A nanobody against an activator of HSP90 ATPase

The site on this Micromonosporaceae activator of HSP90 ATPase posed a problem of mixed chemistry. Methionines and aromatic rings lay among acidic loops and an arginine, so a binder had to cover greasy surface without stranding charged groups away from water. All complexes were modelled, and the binding outcomes were predictions drawn from them, not measurements.

The target sequence was: MTDEEMTFRELDIVRVFEAPRELLWRAWTDPNQICKWWGPAGMHTPRSSVEIDLRPGGTFRVTMVADADGTEYPSDMRFTRLEEPSLLEFEWDGQRGLGAGKSTITFVDLGDGRTEMTNHYAGYLTDMIQSFMVVGSNQQFDKLGKFLTPGSGRPDR

The starting nanobody was: QVQLVESGGGSVQPGGSLRLSCVVSGYSISLGIYGWFRQVPGKGLEWVSGIFVVIDSTYYADSVKGRFTISQDNAKNTVYLQMNSLKPEDTAMYYCAAPRLYTSSRRPRYYWGKGTQVTVSS

Co-folded model of the target and the binder:
């Protein structure tokens, strides 16, 4: 059974942050900031691994490192569309067991300093990889929330 | 070359338990994601459970939550599936699988074991 249950899928992960769109844009696009929150729980992203060439077709590379043993999980992506501060889009080829895919991140101003961020994923997944991706993405966005609003909305440690 | 070898299948009455093992060779299990899948003759392949080994994160299909537990023993390079409260509908060939990490295919393929049969009947 080859490629069983791997099908093209689309899904949204929607989060609201207590930050304006411009802060979210910088958190995603500044190499000194994205390294502070990228990756699921149990991983960290060294600043030295981040390569961002912020233009259509530009490089978007990060390496997650497992806290437990230092195992490295590189991600090699490229930007496709950029509309500061409202839309950030990037894609990847199949790598490290993940199918090819694309994420379109949109930021919608809700007023009074809040932003609705939507991560729209389109790509090839199995049930297993989809479960991993959804859980991991939400963990990553929890870290983003803490990075943007340290204290009141962030649990200690 | 990566190889996955399942064992621990067998026959058991409803309500019984079995523990499946998947011994991995060709590299350390800490590098990957591993899953259990099952197939009933005449039906499609069904995902059962998965583990992201390095962070010890576990995932389950709704049909097995609360009854099955996936785990790992890094020292033995082995992934396990503990199956409790077994039902006749759990009867299937069980396969261990892992995505192939070193391909650049748009639809990456999996390494598969040959499977181990689980039969739940009175």
């Amino acid at each position: 059974m080859t490629d069983e249950e791997m099908t093209f899928r689309e899904l949204d992960i929607v989060r609201v942050f207590e930050a304006p769109r411009e802060l979210l844009w910088r958190a995603w696009t500044d190499p000194n900031q994205i390294c502070k929150w990228w990756g699921p729980a149990g991983m960290h992203t060294p600043r030295s691994s981040v390569e961002i060439d912020l233009r259509p077709g530009g490089t978007f590379r990060v390496t997650m490192v497992a806290d437990a043993d230092g195992t490295e999980y590189p991600s090699d992506m490229r930007f496709t569309r950029l509309e500061e501060p409202s839309l950030l889009e990037f894609e990847w080829d199949g790598q490290r067991g993940l199918g090819a895919g694309k994420s379109t991140i949109t930021f919608v101003d809700l007023g009074d300093g809040r932003t609705e961020m939507t991560n729209h994923y389109a790509g090839y997944l199995t049930d297993m990889i989809q479960s991993f991706m959804v859980v991991g993405s939400n963990q990553q966005f929890d870290k983003l929330g803490k990075f943007l609003t340290p204290g009141s909305g962030r649990p200690d440690r | 070359q990566v190889q996955l070898v399942e064992s621990g299948g067998g026959s058991v009455q409803p309500g019984g338990s079995l523990r499946l093992s998947c011994v991995v060779s060709g590299y350390s299990i800490s590098l990957g994601i591993y899953g259990w899948f099952r197939q009933v003759p005449g039906k499609g392949l069904e995902w059962v459970s998965g583990i992201f080994v390095v962070i010890d994160s576990t995932y389950y299909a709704d049909s097995v939550k609360g009854r099955f537990t996936i785990s790992q023993d890094n020292a033995k390079n082995t992934v396990y599936l503990q199956m409790n409260s077994l039902k006749p509908e759990d009867t299937a060939m069980y396969y261990c699988a892992a995505p192939r990490l070193y391909t650049s295919s748009r639809r990456p393929r999996y390494y598969w074991g040959k499977g181990t049969q689980v039969t739940v009947s009175s």

Residues are numbered sequentially along each chain, without an antibody scheme. At the outset, the binder's Ile33, Phe37, Trp47 and Tyr110 gathered around target Met128, while its CDR2 lay against target Met43, Tyr73 and Phe132.

The variant with S105K and R109K, both in CDR3, was predicted to bind about as well as the start. Lys105 grazed target Met6 and Tyr124 instead of Gly94, and Lys109, like the arginine, just reached target Asp3. Both sat at the margin, and neither was kept.

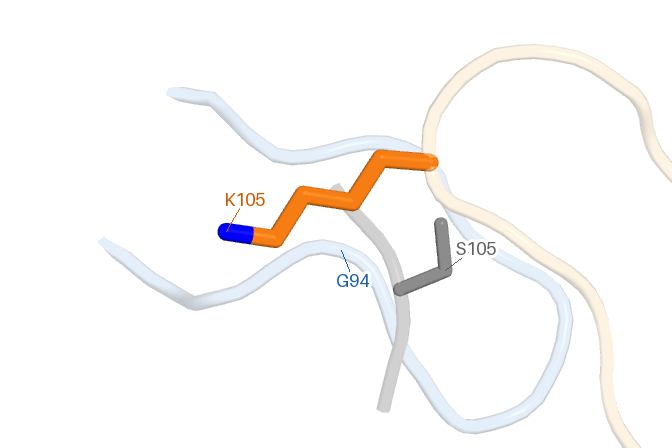
S105K beside target Gly94, with the old side chain gray, the new one orange and target residues blue. Dashes in these pictures mark polar contacts in a single prediction; the text follows the consensus of the predictions, so the two can differ.

With Y110N in CDR3, predicted binding went down. The tyrosine had rested against target Met128, whereas asparagine only brushed target Asp3. A small polar amide was probably a poor replacement for a ring covering methionine, and the tyrosine stayed.

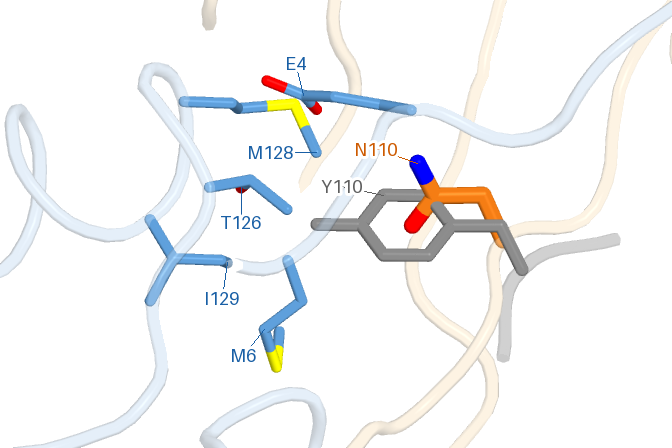
Y110N with target Glu4, Met6, Thr126, Met128 and Ile129.

Y102L, also in CDR3, improved the computed affinity. The tyrosine had found no steady partner, and leucine only skimmed target Arg96 and Gly97, while binder Leu101 lost its packing against that arginine. These contacts did not explain the gain, but this became the best design so far.

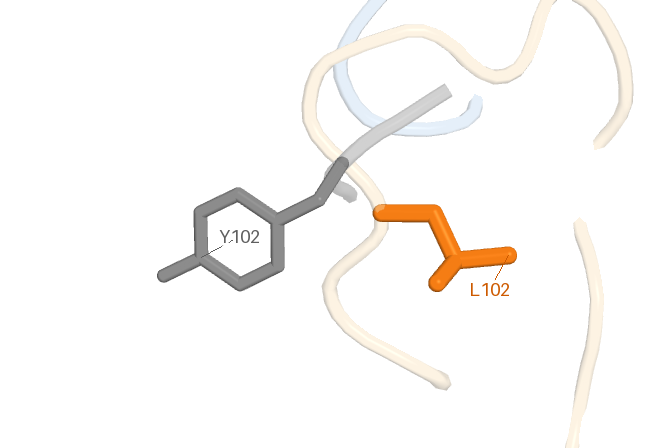
Y102L, with no target residue near enough to draw.

F52V in CDR2 with R107H in CDR3 greatly weakened the modelled interface. Binder Phe52 had packed against target Met43 and Tyr73, and Arg107 had lightly touched target Met6 and Gly97. The variant could not be placed reliably, so it had no contacts to compare. Losing the large ring was a plausible cause, though the histidine could also have mattered.

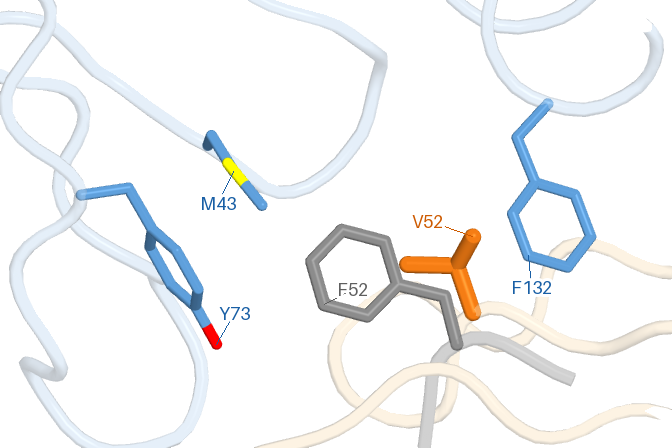
F52V with target Met43, Tyr73 and Phe132.

Introducing I51F in CDR2 and T103S in CDR3 gave looser predicted binding. Position 51 still grazed target Phe132, and the light contact at 103 moved from target Gln95 and Arg96 to Gly94 and Gln95. The binder as a whole shifted: Ile55 gained target Phe132 and Val135, but framework Phe37 left target Glu4 and Met128, and Trp47 left target Asp127. That lost framework packing may have outweighed the gains.

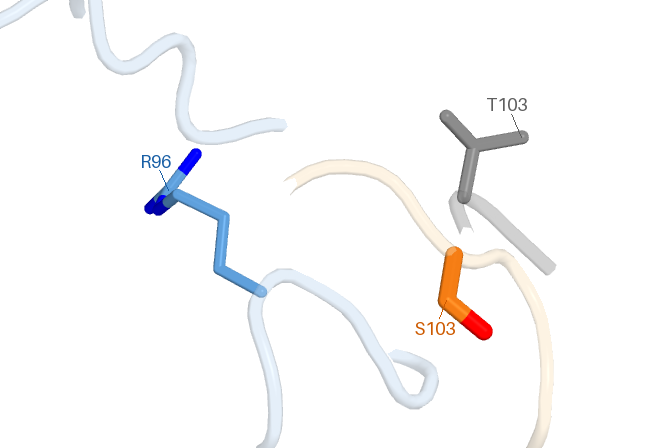
T103S with target Arg96.

The variant combining R107H and Y110N was a far weaker predicted binder than the best design so far. His107 made no steady contact. Asn110 kept a backbone hydrogen bond to target Asp3, which needs no particular side chain, but lost target Met128, as did binder Ile33. The drop exceeded that for Y110N alone, suggesting a cost from the histidine, although the parent designs differed.

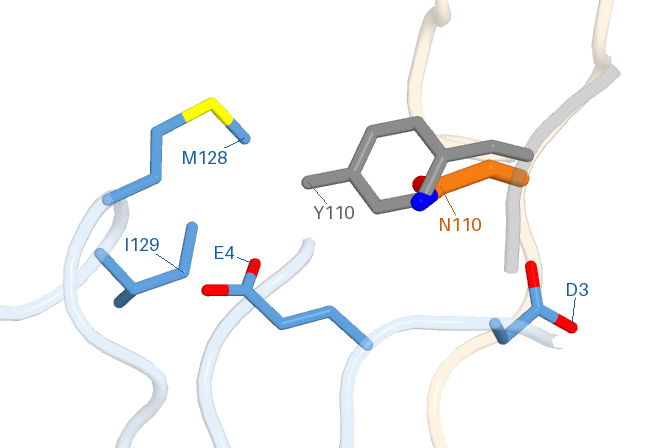
Y110N with target Asp3, Glu4, Met128 and Ile129.

With S104D in CDR3, predicted binding went up, and the substitution was carried forward. Serine had brushed target Gly94 and Gln95, while aspartate had no steady partner. Its neighbour Ser105, however, gained a main-chain hydrogen bond with target Arg96. The aspartate may have favored a loop shape that allowed this pairing.

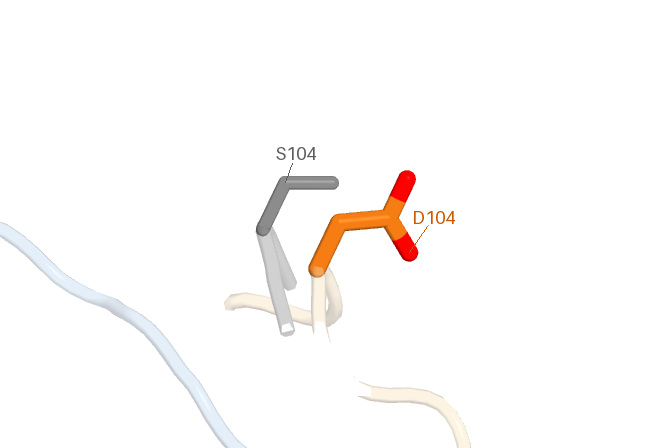
S104D, with no target residue close enough to show.

V54I in CDR2 and P99L in CDR3 together improved the computed affinity, and both were kept. Ile54 extended the valine's contact with target Ala66 to Ala68 and Asp69. Leu99 packed on target Ile129, where proline had lacked a steady contact. Nearby, binder Leu102 settled against target Tyr73 and took over a main-chain hydrogen bond to target Arg96 from binder Thr103. Both longer aliphatic side chains plausibly buried more surface, but their contributions could not be separated.

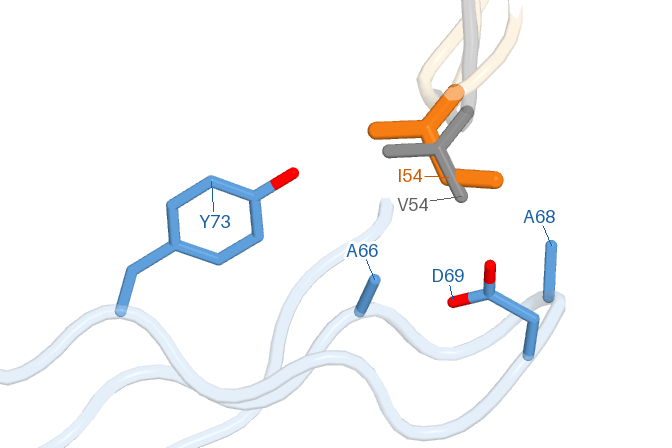
V54I with target Ala66, Ala68, Asp69 and Tyr73.

F52L and S57A, both in CDR2, sharply weakened the modelled interface. The binder's Phe52 had spanned target Met43, Tyr73 and Phe132, and Ser57 had hydrogen-bonded to target Gln139. No trustworthy binding pose emerged. Leucine lacks the flat aromatic face and alanine the hydroxyl, so either loss could have been responsible.

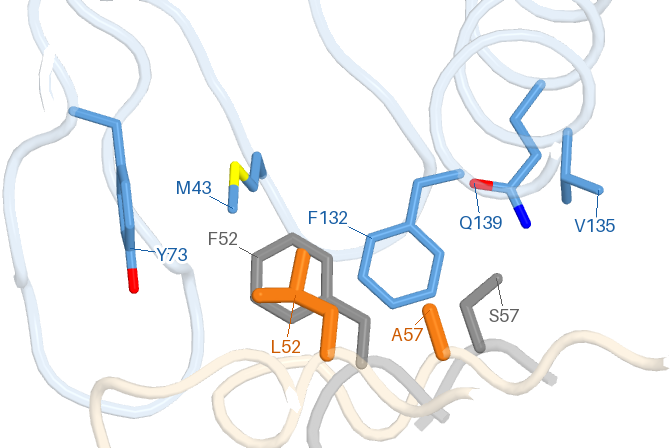
F52L and S57A with target Met43, Tyr73, Phe132, Val135 and Gln139.

Introducing S57T with Y110M gave much looser predicted binding. Despite its hydroxyl, Thr57 lost the hydrogen bond to target Gln139, merely grazing it and Val135. Met110 still covered target Met128 but gave up the tyrosine's packing on target Glu4 and Thr126 and its hydrogen bond to Thr126. Even these chemically related replacements apparently missed the geometry that the polar contacts needed.

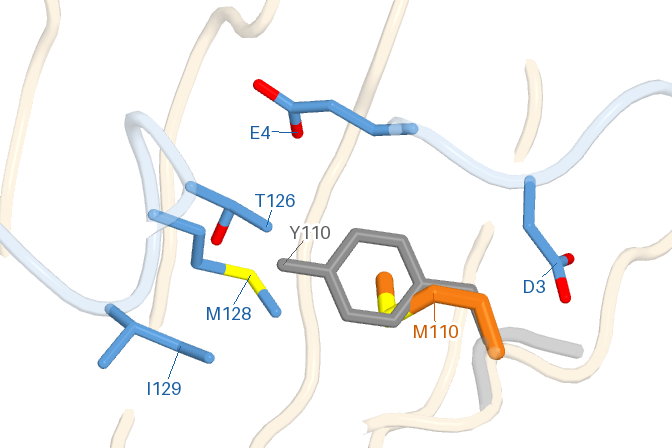
Y110M with target Asp3, Glu4, Thr126, Met128 and Ile129.

The variant with I33L in CDR1 and R100D in CDR3 was a stronger predicted binder and became the best design so far. Leu33 packed on target Met128 and Phe132 just as isoleucine had, and neither residue at 100 held a steady contact. The differences lay along CDR3, where Leu101 gained target Phe132 and Leu102 gained target Thr71, while Pro108 left target Ile129 and Ser105 lost a main-chain bond to target Gly97. The loop may have seated better, through either substitution or both.

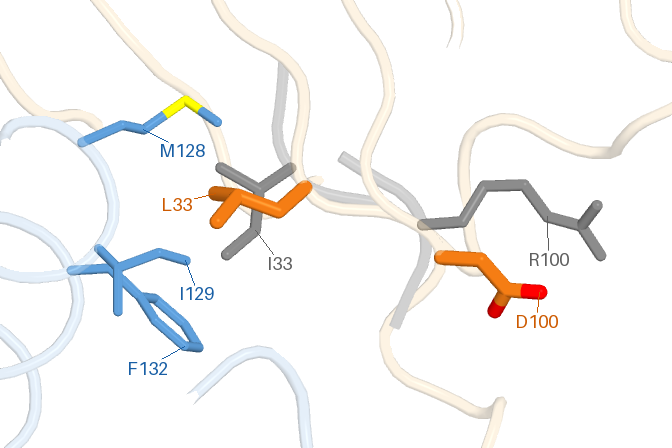
I33L and R100D with target Met128, Ile129 and Phe132.

With Y34D in CDR1 and F52I in CDR2, predicted binding fell steeply. Ile52 retained target Phe132 but no longer reached Met43 or Tyr73, and binder Leu101 moved from Phe132 to Tyr73. Asp34 grazed target Met128, as tyrosine had. An underfilled hydrophobic patch was a likely cause, though a carboxylate near methionine may also have hurt.

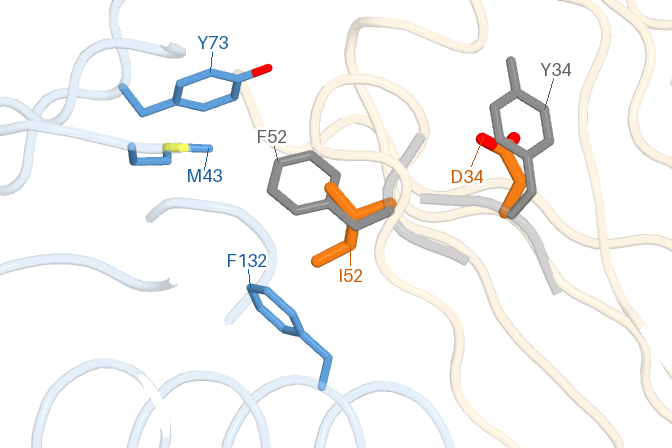
F52I and Y34D with target Met43, Tyr73 and Phe132.

R106K in CDR3 maintained the computed affinity. Lysine packed on target Gly94, where arginine had only brushed Asp93 and Gly94. The charge was conserved and the closer contact brought no evident benefit, so arginine stayed.

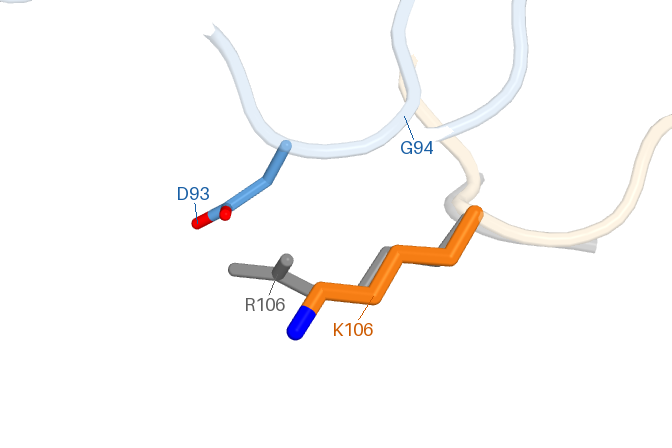
R106K with target Asp93 and Gly94.

S105Y left the modelled interface about as strong as before and was not kept. The ring added a glancing contact with target Arg96 to serine's with Gly94 and Gln95, while binder Pro108 lost target Gly97. The added bulk probably remained largely in solvent.

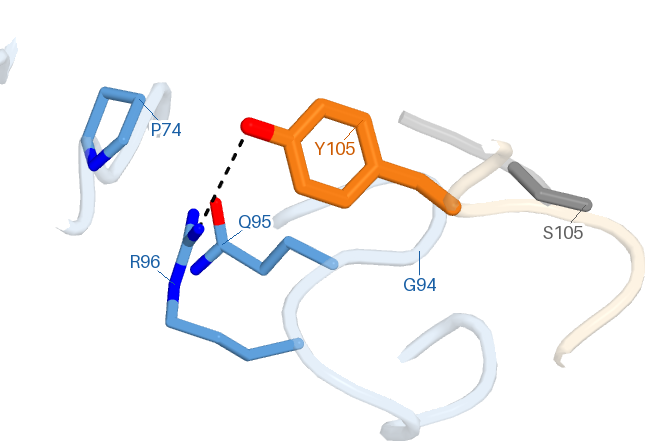
S105Y with target Pro74, Gly94, Gln95 and Arg96.

Introducing S30L and Y34M in CDR1 gave steady predicted binding. Leu30 skimmed target Asp69 as well as Tyr73, and Met34 still only grazed target Met128. Binder Leu99 gained packing on Met128, but Leu102 lost its backbone bond to target Arg96 and Tyr110 its packing on target Glu4. These changes may have cancelled, and the pair was not retained.

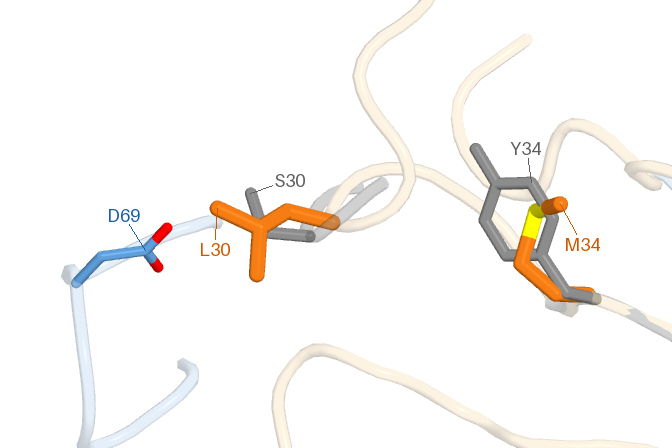
S30L and Y34M with target Asp69.

The T103E variant was no different from the best design so far in predicted binding. Glutamate might have paired with target Arg96, but it touched it only lightly, like threonine, and binder Leu102 lost its backbone bond to that arginine. Threonine stayed.

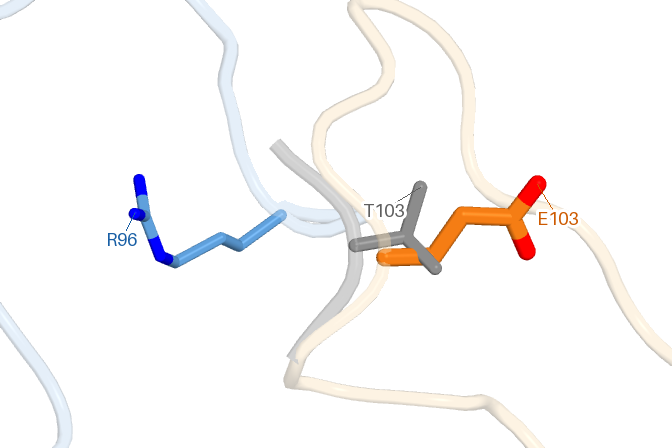
T103E with target Arg96.

With T103E and R106K together, predicted binding stayed put. Glu103 brushed target Arg96 and Gly97, and Lys106 again packed on target Gly94. Binder Pro108 regained target Ile129 while Leu102 again lost its bond to Arg96, and the pair was left behind.

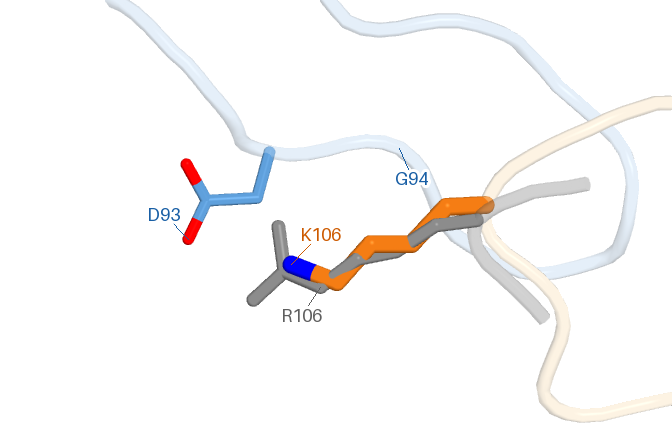
R106K with target Asp93 and Gly94.

S105Y with R106K also maintained the computed affinity and was not adopted. Tyr105 skimmed target Gly94, Gln95 and Arg96, and Lys106 only grazed target Gly94 and Gly99. Both apparently stayed too peripheral to matter.

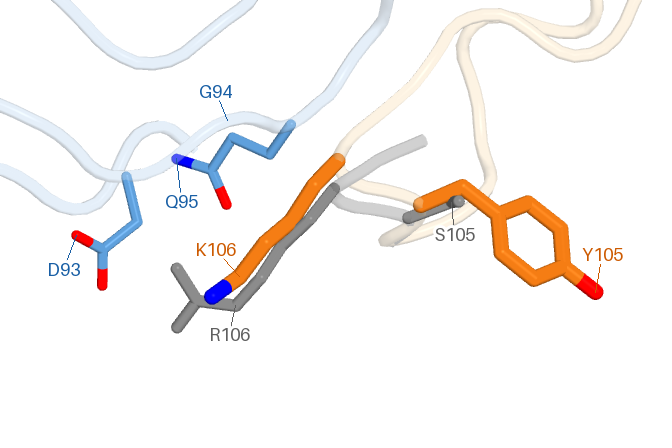
S105Y and R106K with target Asp93, Gly94 and Gln95.

The best design overall carried I33L, V54I, P99L, R100D, Y102L and S104D. It was predicted to bind far better than the start, with a confidently modelled interface.

Its sequence was: QVQLVESGGGSVQPGGSLRLSCVVSGYSISLGLYGWFRQVPGKGLEWVSGIFVIIDSTYYADSVKGRFTISQDNAKNTVYLQMNSLKPEDTAMYYCAALDLLTDSRRPRYYWGKGTQVTVSS

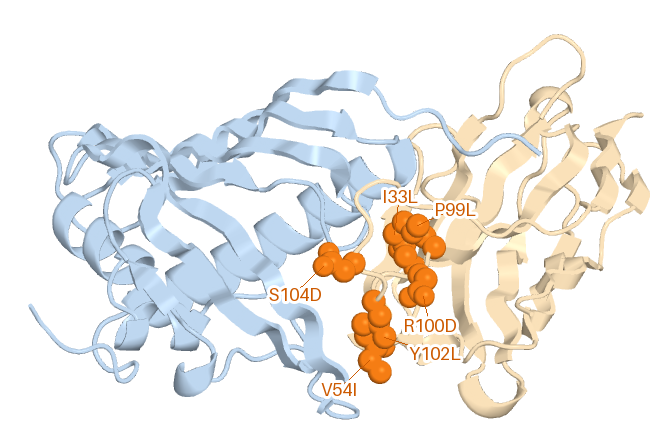
The final complex, target pale blue and binder pale orange, with side chains that differ from the start as orange spheres.

The predictions favored a broad hydrophobic cover for the target helix bearing Met128 and Phe132, supplied by the binder's Leu33, Phe37, Trp47, Tyr59, Leu99 and Leu101. They favored tyrosine at 110, covering target Met128 while hydrogen-bonding to Glu4 and Thr126, and phenylalanine at 52, bridging target Met43, Tyr73 and Phe132. Aliphatic side chains suited positions 54 and 102, against target Ala66 and Tyr73 respectively, and serine suited 57, opposite target Gln139. Aspartate featured in predicted gains at 100 and 104 without steady target contact.

The changes to avoid were asparagine at 110 and, less certainly because each came with a second substitution, methionine at 110, aliphatic residues at 52, alanine or threonine at 57 and histidine at 107. Near the target's Asp93 to Gly97 loop, added bulk or charge at binder positions 103 and 105, or lysine at 106, brought no predicted gain.